# Fitting a nanobody to a phage XkdN-like protein

The surface this nanobody covers is mostly helical. One stretch of helix presents a row of acidic side chains, others offer nonpolar and uncharged polar ones, and to one side lies a short proline-valine-glycine segment. It belongs to a phage XkdN-like protein from Negativicutes, and the sequence used here may be a single domain of that protein. Every structure and binding outcome below is computed, and none is measured.

Target sequence: MNLAEALLAADAGKVMKKATKDFEVKRLSGIIGEPFLLHLCQIPSRRVREIQDGAVKFDRNNKPVGADTYKLQIMLLVDGITNKDFDNREVLKHYGAGTRKDLFEKLFNAGEIADIAEQITELCGFGGEQGAAKVEEVKN

Starting nanobody: QVQLVESGGGLVRTGGSLRLSCAASGSFVVLGSMKWYRQAPGLQREWIATISASGETDYASSVEGRFTGSRENEETVYLYLNNLEPEDTAVYYCEVRDLLYMQSYWGQGTQVTVSS

The predicted pose of the binder on its target:
């Protein structure tokens, strides 16, 4: 069977399914008295690249000089968190937030933002949950 | 580019303890979790601990309760090895993930040898 025949026989929904996972923010779980679960989802590849490009800092000569860590992390959260609760107007108003980005900045501390961002990149196929494969690649 | 340097390995007796360190250096990176692996002679490298950017830890069942990871800052983690056994003899490696370029970096390793 060639690749085209295999793809035609496959369930398109299964082949194109985005990776997802739940992630608990334990500090907030303790405050609200029940699990505070984020629904994380793979970000489309083109969008990941846009986020990466947007985080590179440039000098006045248009040369890259560093990375805006916070910008990278927060934009990954904005696109990678899919809970509809964070689009709720009453929730936004309650926390004085104008956007999902503003809400996340108010809800999460810096360490949480960093940890969530990394989980989202894992769903995007970088550093993946297949840790065993990485172990084999490091052999001499 | 990131450079990682592991240190703190050595020779200890069964029941002994060591503190391993992993220090990352580099520019143009957004560092994520730092992970510890080990490789005994003739065996595949195995994951043993993860220390997240915020300092949250996770351990392989083979070392849980005996090894403790901690994170001093964005660039430095420690792994405390307690109640060491001869089976813990291995080269211990550190890995860090750069979120900007979505790459992992590895150190050269530090040898831990546990004698009877």
């Amino acid at each position: 069977m060639n690749l085209a025949e295999a793809l035609l026989a496959a369930d398109a929904g299964k082949v194109m399914k985005k990776a997802t996972k739940d992630f608990e923010v334990k500090r907030l779980s303790g405050i609200i008295g029940e699990p505070f679960l984020l629904h994380l989802c793979q970000i489309p590849s083109r969008r990941v690249r846009e986020i990466q490009d947007g985080a590179v800092k440039f000098d006045r000569n248009n040369k890259p000089v560093g990375a805006d860590t916070y910008k990278l992390q927060i934009m990954l959260l904005v696109d990678g968190i899919t809970n509809k609760d964070f689009d709720n107007r009453e929730v936004l108003k309650h926390y004085g937030a104008g956007t999902r980005k503003d809400l996340f900045e108010k809800l999460f501390n810096a360490g949480e933002i960093a940890d969530i961002a990394e989980q989202i990149t894992e769903l995007c196929g970088f550093g993946g949950e297949q840790g065993a494969a990485k172990v084999e690649e490091v052999k001499n | 580019q990131v450079q990682l340097v592991e240190s703190g390995g050595g020779l200890v007796r069964t029941g002994g303890s060591l503190r391993l360190s992993c220090a990352a250096s580099g520019s143009f990176v957004v560092l994520g979790s730092m992970k510890w692996y080990r490789q005994a002679p003739g065996l595949q490298r195995e994951w043993i601990a993860t220390i997240s950017a915020s300092g949250e830890t996770d351990y392989a069942s083979s070392v849980e309760g005996r090894f403790t990871g901690s994170r001093e800052n964005e660039e430095t983690v420690y792994l405390y090895l307690n109640n060491l056994e001869p089976e813990d003899t291995a080269v211990y490696y550190c890995e860090v993930r750069d979120l900007l370029y979505m790459q992992s970096y590895w150190g050269q390793g530090t040898q831990v040898t546990v004698s009877s």

Numbering runs sequentially along each chain and follows no antibody scheme. All three of the binder's recognition loops, CDR1, CDR2 and CDR3, meet the target. Each trial makes replacements in the reference, meaning the best design so far, which at first is the starting nanobody.

## 1. Phe28→Trp

Binder Phe28, in CDR1, rests against target Pro64, Val65 and Gly66, where a loop runs into a strand. Replacing it with tryptophan is predicted to weaken binding. The variant has no reliable placement on the target, so its contacts are unknown. The double ring may be too bulky for this patch.

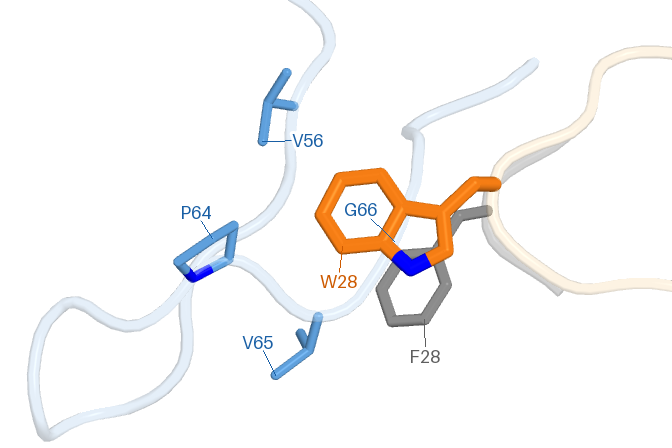
Phe28→Trp is shown near target Pro64, Val65 and Gly66, with the old side chain gray, the new one orange and target residues blue. Dashes in these pictures mark polar contacts in a single prediction; only those that persist from model to model count as bonds in the text.

## 2. Leu99→Glu

In CDR3, binder Leu99 lies against Glu118 and Thr121 of the target's acidic helix. Modeling suggests that with glutamate here the binder loses much of its affinity. No dependable complex emerges. The replacement probably gives up a nonpolar contact while bringing negative charge close to target Glu118.

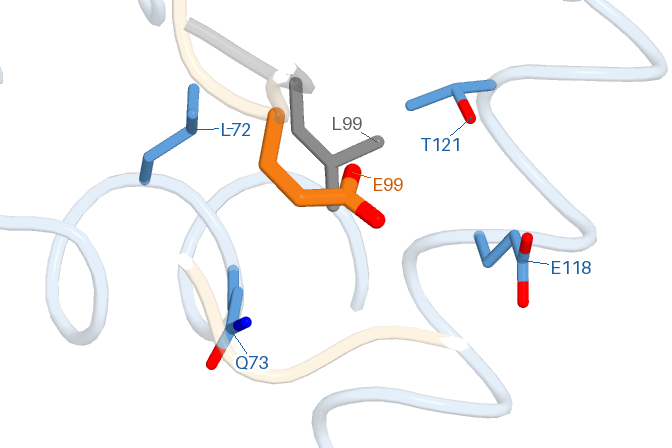
Leu99→Glu is shown with target Leu72, Gln73, Glu118 and Thr121.

## 3. Phe28→Tyr

Tyrosine adds a hydroxyl to the binder ring that meets target Pro64, Val65 and Gly66. In the prediction, this appears detrimental to binding. The new ring's position is uncertain, but its added length and polarity may both suit this largely nonpolar patch poorly.

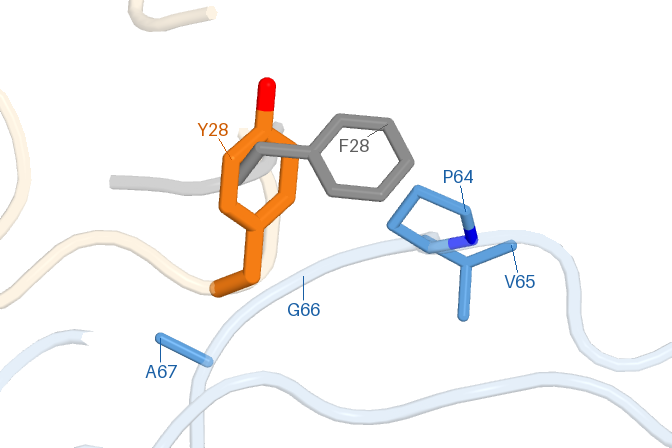
Phe28→Tyr is shown with target Pro64, Val65, Gly66 and Ala67.

## 4. Val30→Glu/Leu99→Asn

Two nonpolar binder residues become polar: Val30 in CDR1, which touches target Thr69 and Leu72, and Leu99, beside target Glu118 and Thr121. Of the reference and this variant, the better predicted binder is the reference, by a wide margin. The variant cannot be placed with confidence. Lost nonpolar contact is plausible at either site, and the two effects cannot be separated here.

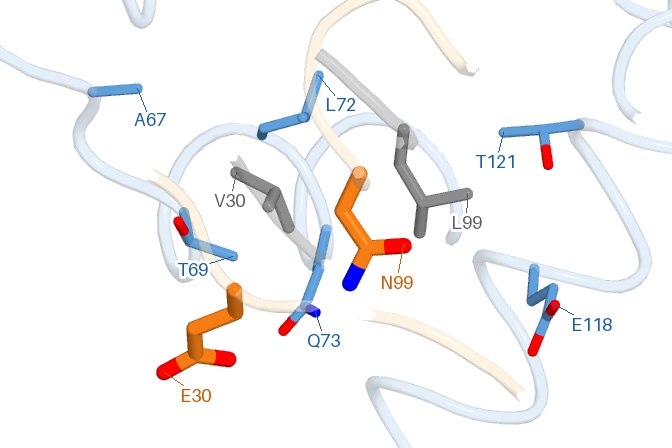
Val30→Glu/Leu99→Asn is shown with target Thr69, Leu72, Glu118 and Thr121.

## 5. Ser54→Asp

Binder Ser54, in CDR2, sits against target Gly111 and hydrogen-bonds to target Asp115 through both backbone and side chain. Aspartate here is predicted to weaken binding greatly. No trustworthy bound arrangement results. A likely reason is that a small hydrogen-bond donor gives way to a larger group that cannot donate and repels Asp115.

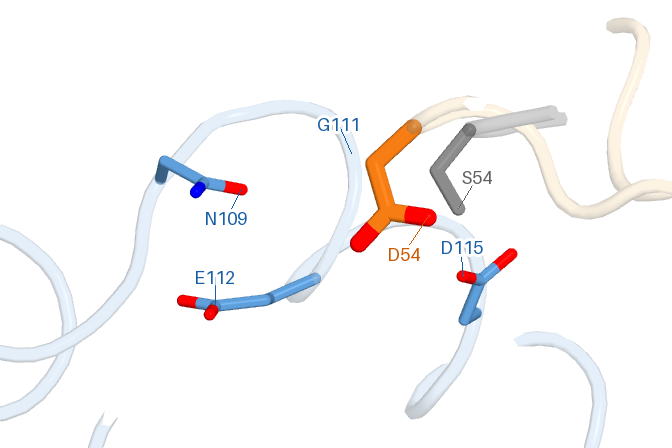
Ser54→Asp is shown with target Gly111, Glu112 and Asp115.

## 6. Val30→Asn

Asparagine replaces the binder valine that contacts target Thr69 and Leu72. Modeling suggests that the binder loses affinity, and the new contacts are unresolved. An amide is costly to remove from water, and the target's leucine side chain offers no hydrogen bond in return, which may explain the loss.

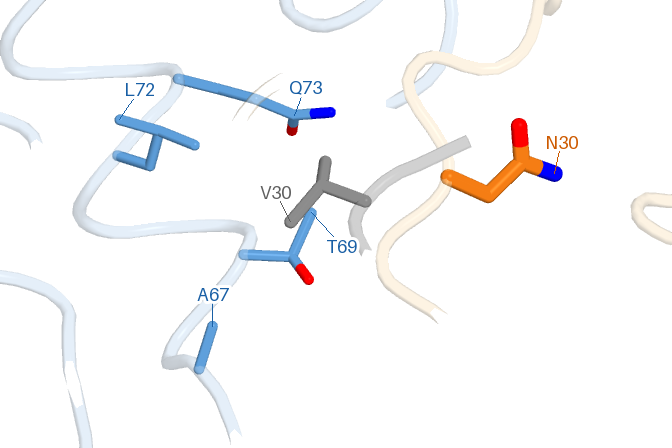
Val30→Asn is shown with target Ala67, Thr69, Leu72 and Gln73.

## 7. Ser33→Glu/Leu99→Ile

Binder Ser33, in CDR1, makes backbone and side-chain hydrogen bonds to target Glu118. It becomes glutamate, while binder Leu99, against target Glu118 and Thr121, becomes isoleucine. The pair appears highly detrimental to predicted binding, and leaves no credible model of the complex. Repulsion between the glutamates is a natural suspect, although isoleucine's different branching could also matter.

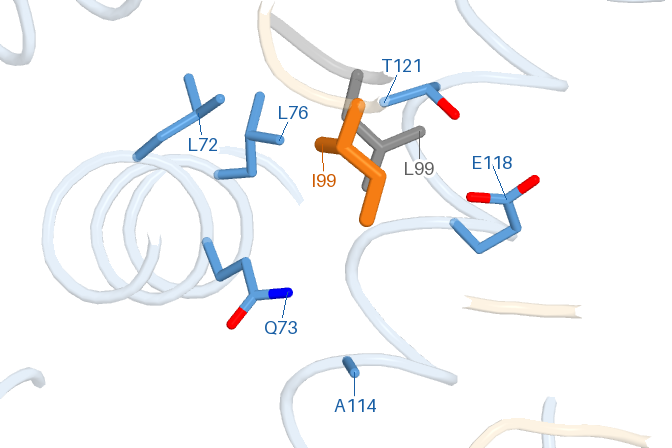
Leu99→Ile is shown with target Leu72, Ala114, Glu118 and Thr121.

## 8. Phe28→Asp

A short, charged side chain replaces the binder's ring beside target Pro64, Val65 and Gly66. Between the two designs, the reference is expected to bind better. Where the aspartate would sit is unclear, but it presumably lacks the nonpolar surface needed to cover the proline and valine.

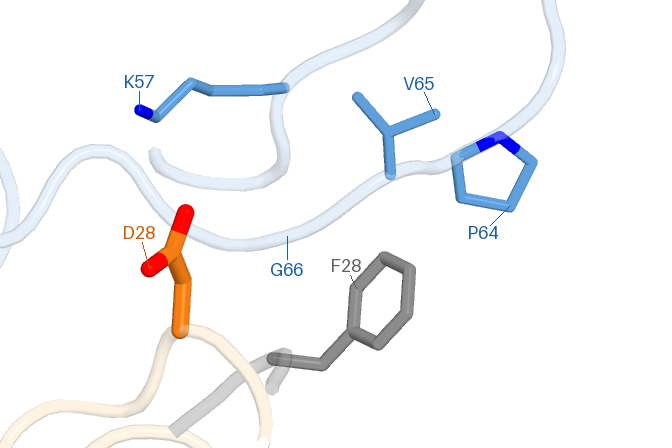
Phe28→Asp is shown with target Lys57, Pro64, Val65 and Gly66.

## 9. Ser33→Asn

Binder Ser33, the hydrogen-bond partner of target Glu118, now becomes a neutral amide. This replacement sharply weakens predicted binding, and the bound geometry is undetermined. Since asparagine is uncharged, repulsion cannot be the only hazard here. The site may need serine's small size and the exact reach of its hydroxyl.

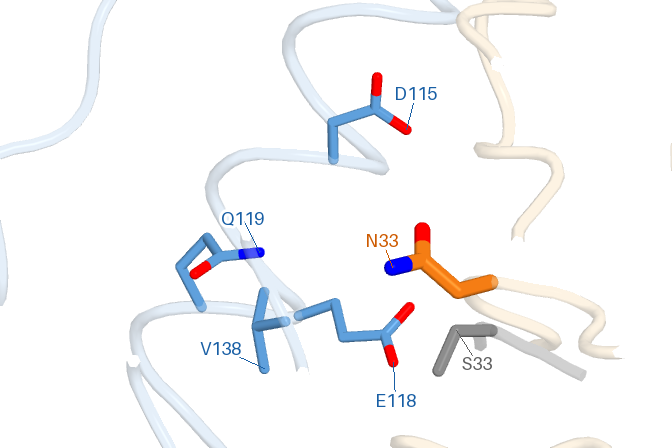
Ser33→Asn is shown with target Asp115, Glu118 and Gln119.

## 10. Glu56→Gly

Binder Glu56, in CDR2, only grazes target Lys26 and Asp115. Modeling suggests that the binder loses affinity when it becomes glycine. Gly56 makes no lasting contact with the target, while binder Val30 gains one with target Gln73. These contacts do not explain the loss, though glycine might make the loop too flexible.

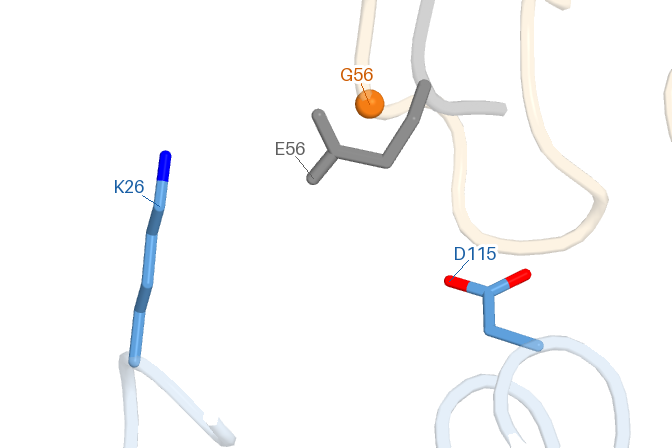
Glu56→Gly is shown with target Lys26 and Asp115.

## 11. Ser52→Asp/Ser54→Asn

Both of these CDR2 serines hydrogen-bond to target Asp115, and Ser54 also meets target Gly111. Changing them to aspartate and asparagine appears very harmful to computed binding. The variant finds no convincing position on the target. Binder Asp52 could repel Asp115, and Asn54 could crowd the helix, but neither is tested alone.

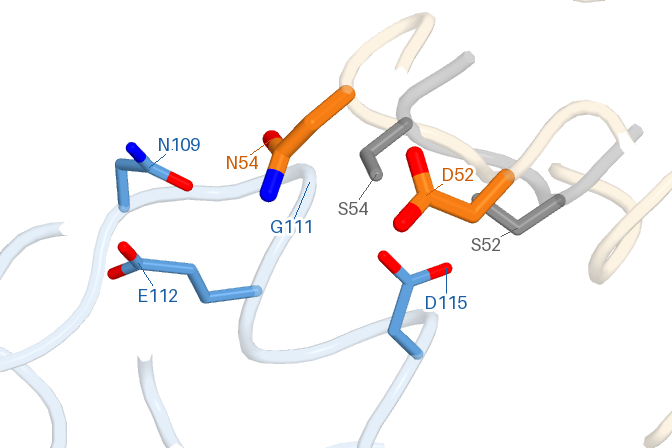
Ser52→Asp/Ser54→Asn is shown with target Gly111, Glu112 and Asp115.

## 12. Ser54→Lys/Leu99→Arg

Positive charges replace binder Ser54, beside target Gly111 and Asp115, and binder Leu99, beside target Glu118 and Thr121. Of the two designs, the reference is by far the better predicted binder. No new contacts can be assigned reliably. Opposite charge evidently does not guarantee a fit, perhaps because one or both long side chains lack room.

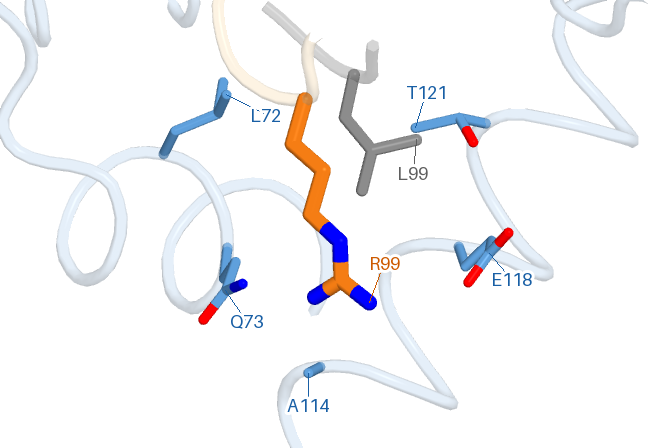
Leu99→Arg is shown with target Leu72, Ala114, Glu118 and Thr121.

## 13. Phe28→Leu

Leucine takes the place of the binder's ring against target Pro64, Val65 and Gly66. The replacement is predicted to improve binding, and the variant becomes the reference.

Leu28 keeps the same partners, and elsewhere binder Tyr37 gains a contact with target Ala132. Read alongside the tryptophan, tyrosine and aspartate trials, this suggests that the patch prefers a nonpolar side chain of moderate size.

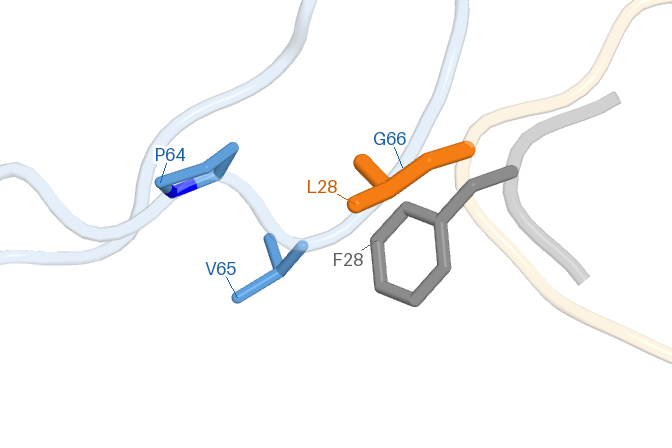
Phe28→Leu is shown with target Pro64, Val65 and Gly66.

## 14. Arg97→Tyr

In the Leu28 reference, Arg97 of the binder's CDR3 hydrogen-bonds to target Thr121, forms a salt bridge with Glu122 and touches Gly127. Modeling suggests that with tyrosine here the binder gains affinity, so Tyr97 joins Leu28 in the reference.

The tyrosine lies against target Glu118 and Thr121 and also hydrogen-bonds to Thr121. The binder shifts on the target: its Leu99 gains contacts with target Ala117 and Thr121, its Met102 trades target Phe126 for Val48, and its Tyr37 leaves target Ala132. A ring seated on the helix, together with the rearranged CDR3 contacts, may be worth more than the lost salt bridge, whose charges can also be satisfied by water.

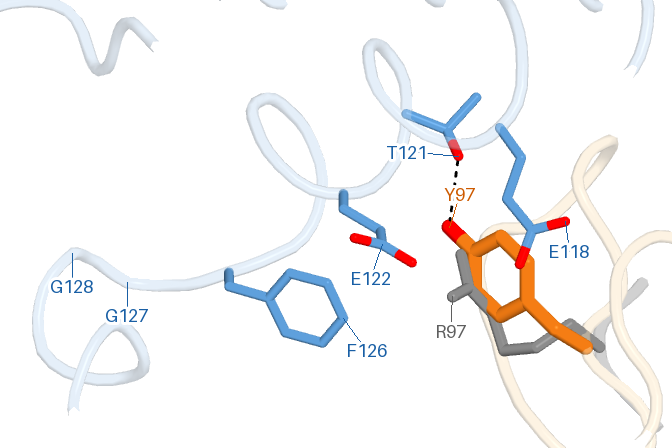
Arg97→Tyr is shown with target Glu118, Thr121, Glu122 and Gly127.

## 15. Gly32→Pro

Binder Gly32, in CDR1, makes only marginal contact with target Glu118. Proline here appears strongly detrimental to predicted binding, so the reference stands. The modelled complex is too uncertain to interpret. Proline restricts the backbone and removes its amide hydrogen, which could distort the loop next to binder Ser33.

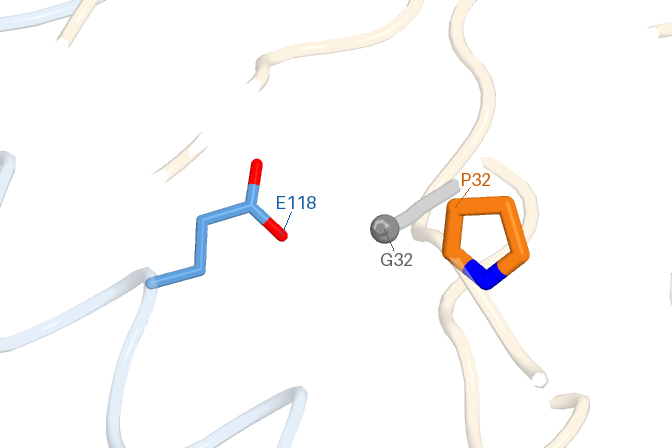
Gly32→Pro is shown with target Glu118.

## 16. Leu28→Ile/Ser52→Gln

Binder Leu28, against target Pro64, Val65 and Gly66, becomes isoleucine, and binder Ser52, hydrogen-bonded to target Asp115, becomes glutamine. Of the reference and the variant, the better predicted binder is the variant, and both replacements are kept.

Ile28 covers the same patch. Binder Gln52 retains a hydrogen bond to Asp115 and also rests against it. The binder shifts again, and its Ala53 loses a backbone hydrogen bond to Asp115. The gain may come from glutamine's broader contact, isoleucine's shape or both.

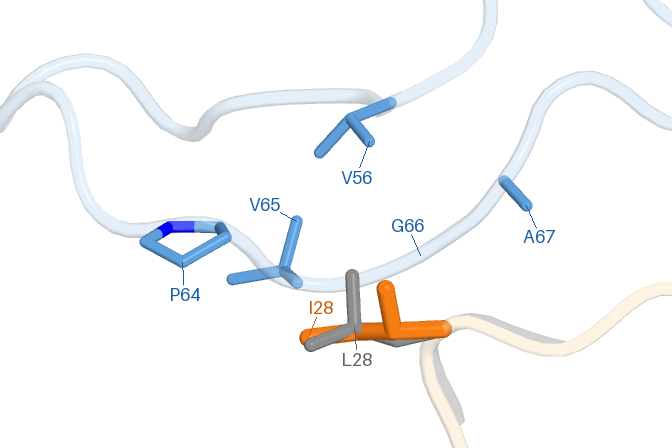
Leu28→Ile is shown with target Val56, Pro64, Val65 and Gly66.

## The resulting design

The best design overall carries Phe28→Ile/Ser52→Gln/Arg97→Tyr. It is predicted to bind far better than the starting nanobody, although confidence in its modelled interface is only moderate.

Final sequence: QVQLVESGGGLVRTGGSLRLSCAASGSIVVLGSMKWYRQAPGLQREWIATIQASGETDYASSVEGRFTGSRENEETVYLYLNNLEPEDTAVYYCEVYDLLYMQSYWGQGTQVTVSS

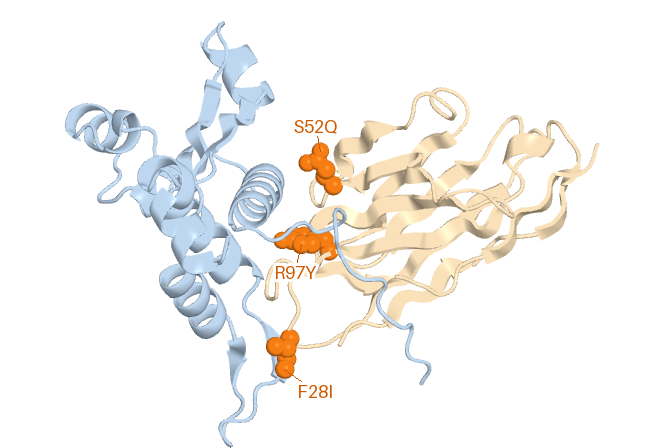
The whole final complex is shown with the target pale blue, the binder pale orange and the side chains of Phe28→Ile/Ser52→Gln/Arg97→Tyr as orange spheres.

## What this target wants from a binder

Along the target's acidic helix, the predictions favor neutral hydrogen-bond partners. Binder positions 33 and 54 do best with serine, facing target Glu118 and Asp115 respectively, while position 52 accepts the longer glutamine, at least alongside Ile28. Tyrosine at binder position 97 and leucine at 99 cover the helix around target Glu118 and Thr121.

Elsewhere, the predictions favor compact nonpolar side chains: leucine or isoleucine at binder position 28 for target Pro64 to Gly66, and valine at 30 for target Thr69 and Leu72. Binder Leu100 meets target Gln52 and Leu72, and binder Met102 meets target Val48 and Thr121, though no trial tests either position.

The predictions argue against aromatic or acidic residues at binder position 28, polar ones at 30, larger ones at 33 and 54, proline at 32 and glycine at 56. They also disfavor new charges facing the acidic helix, with the clearest evidence for negative charge at 54 and 99, since positive charges are tried only as a pair.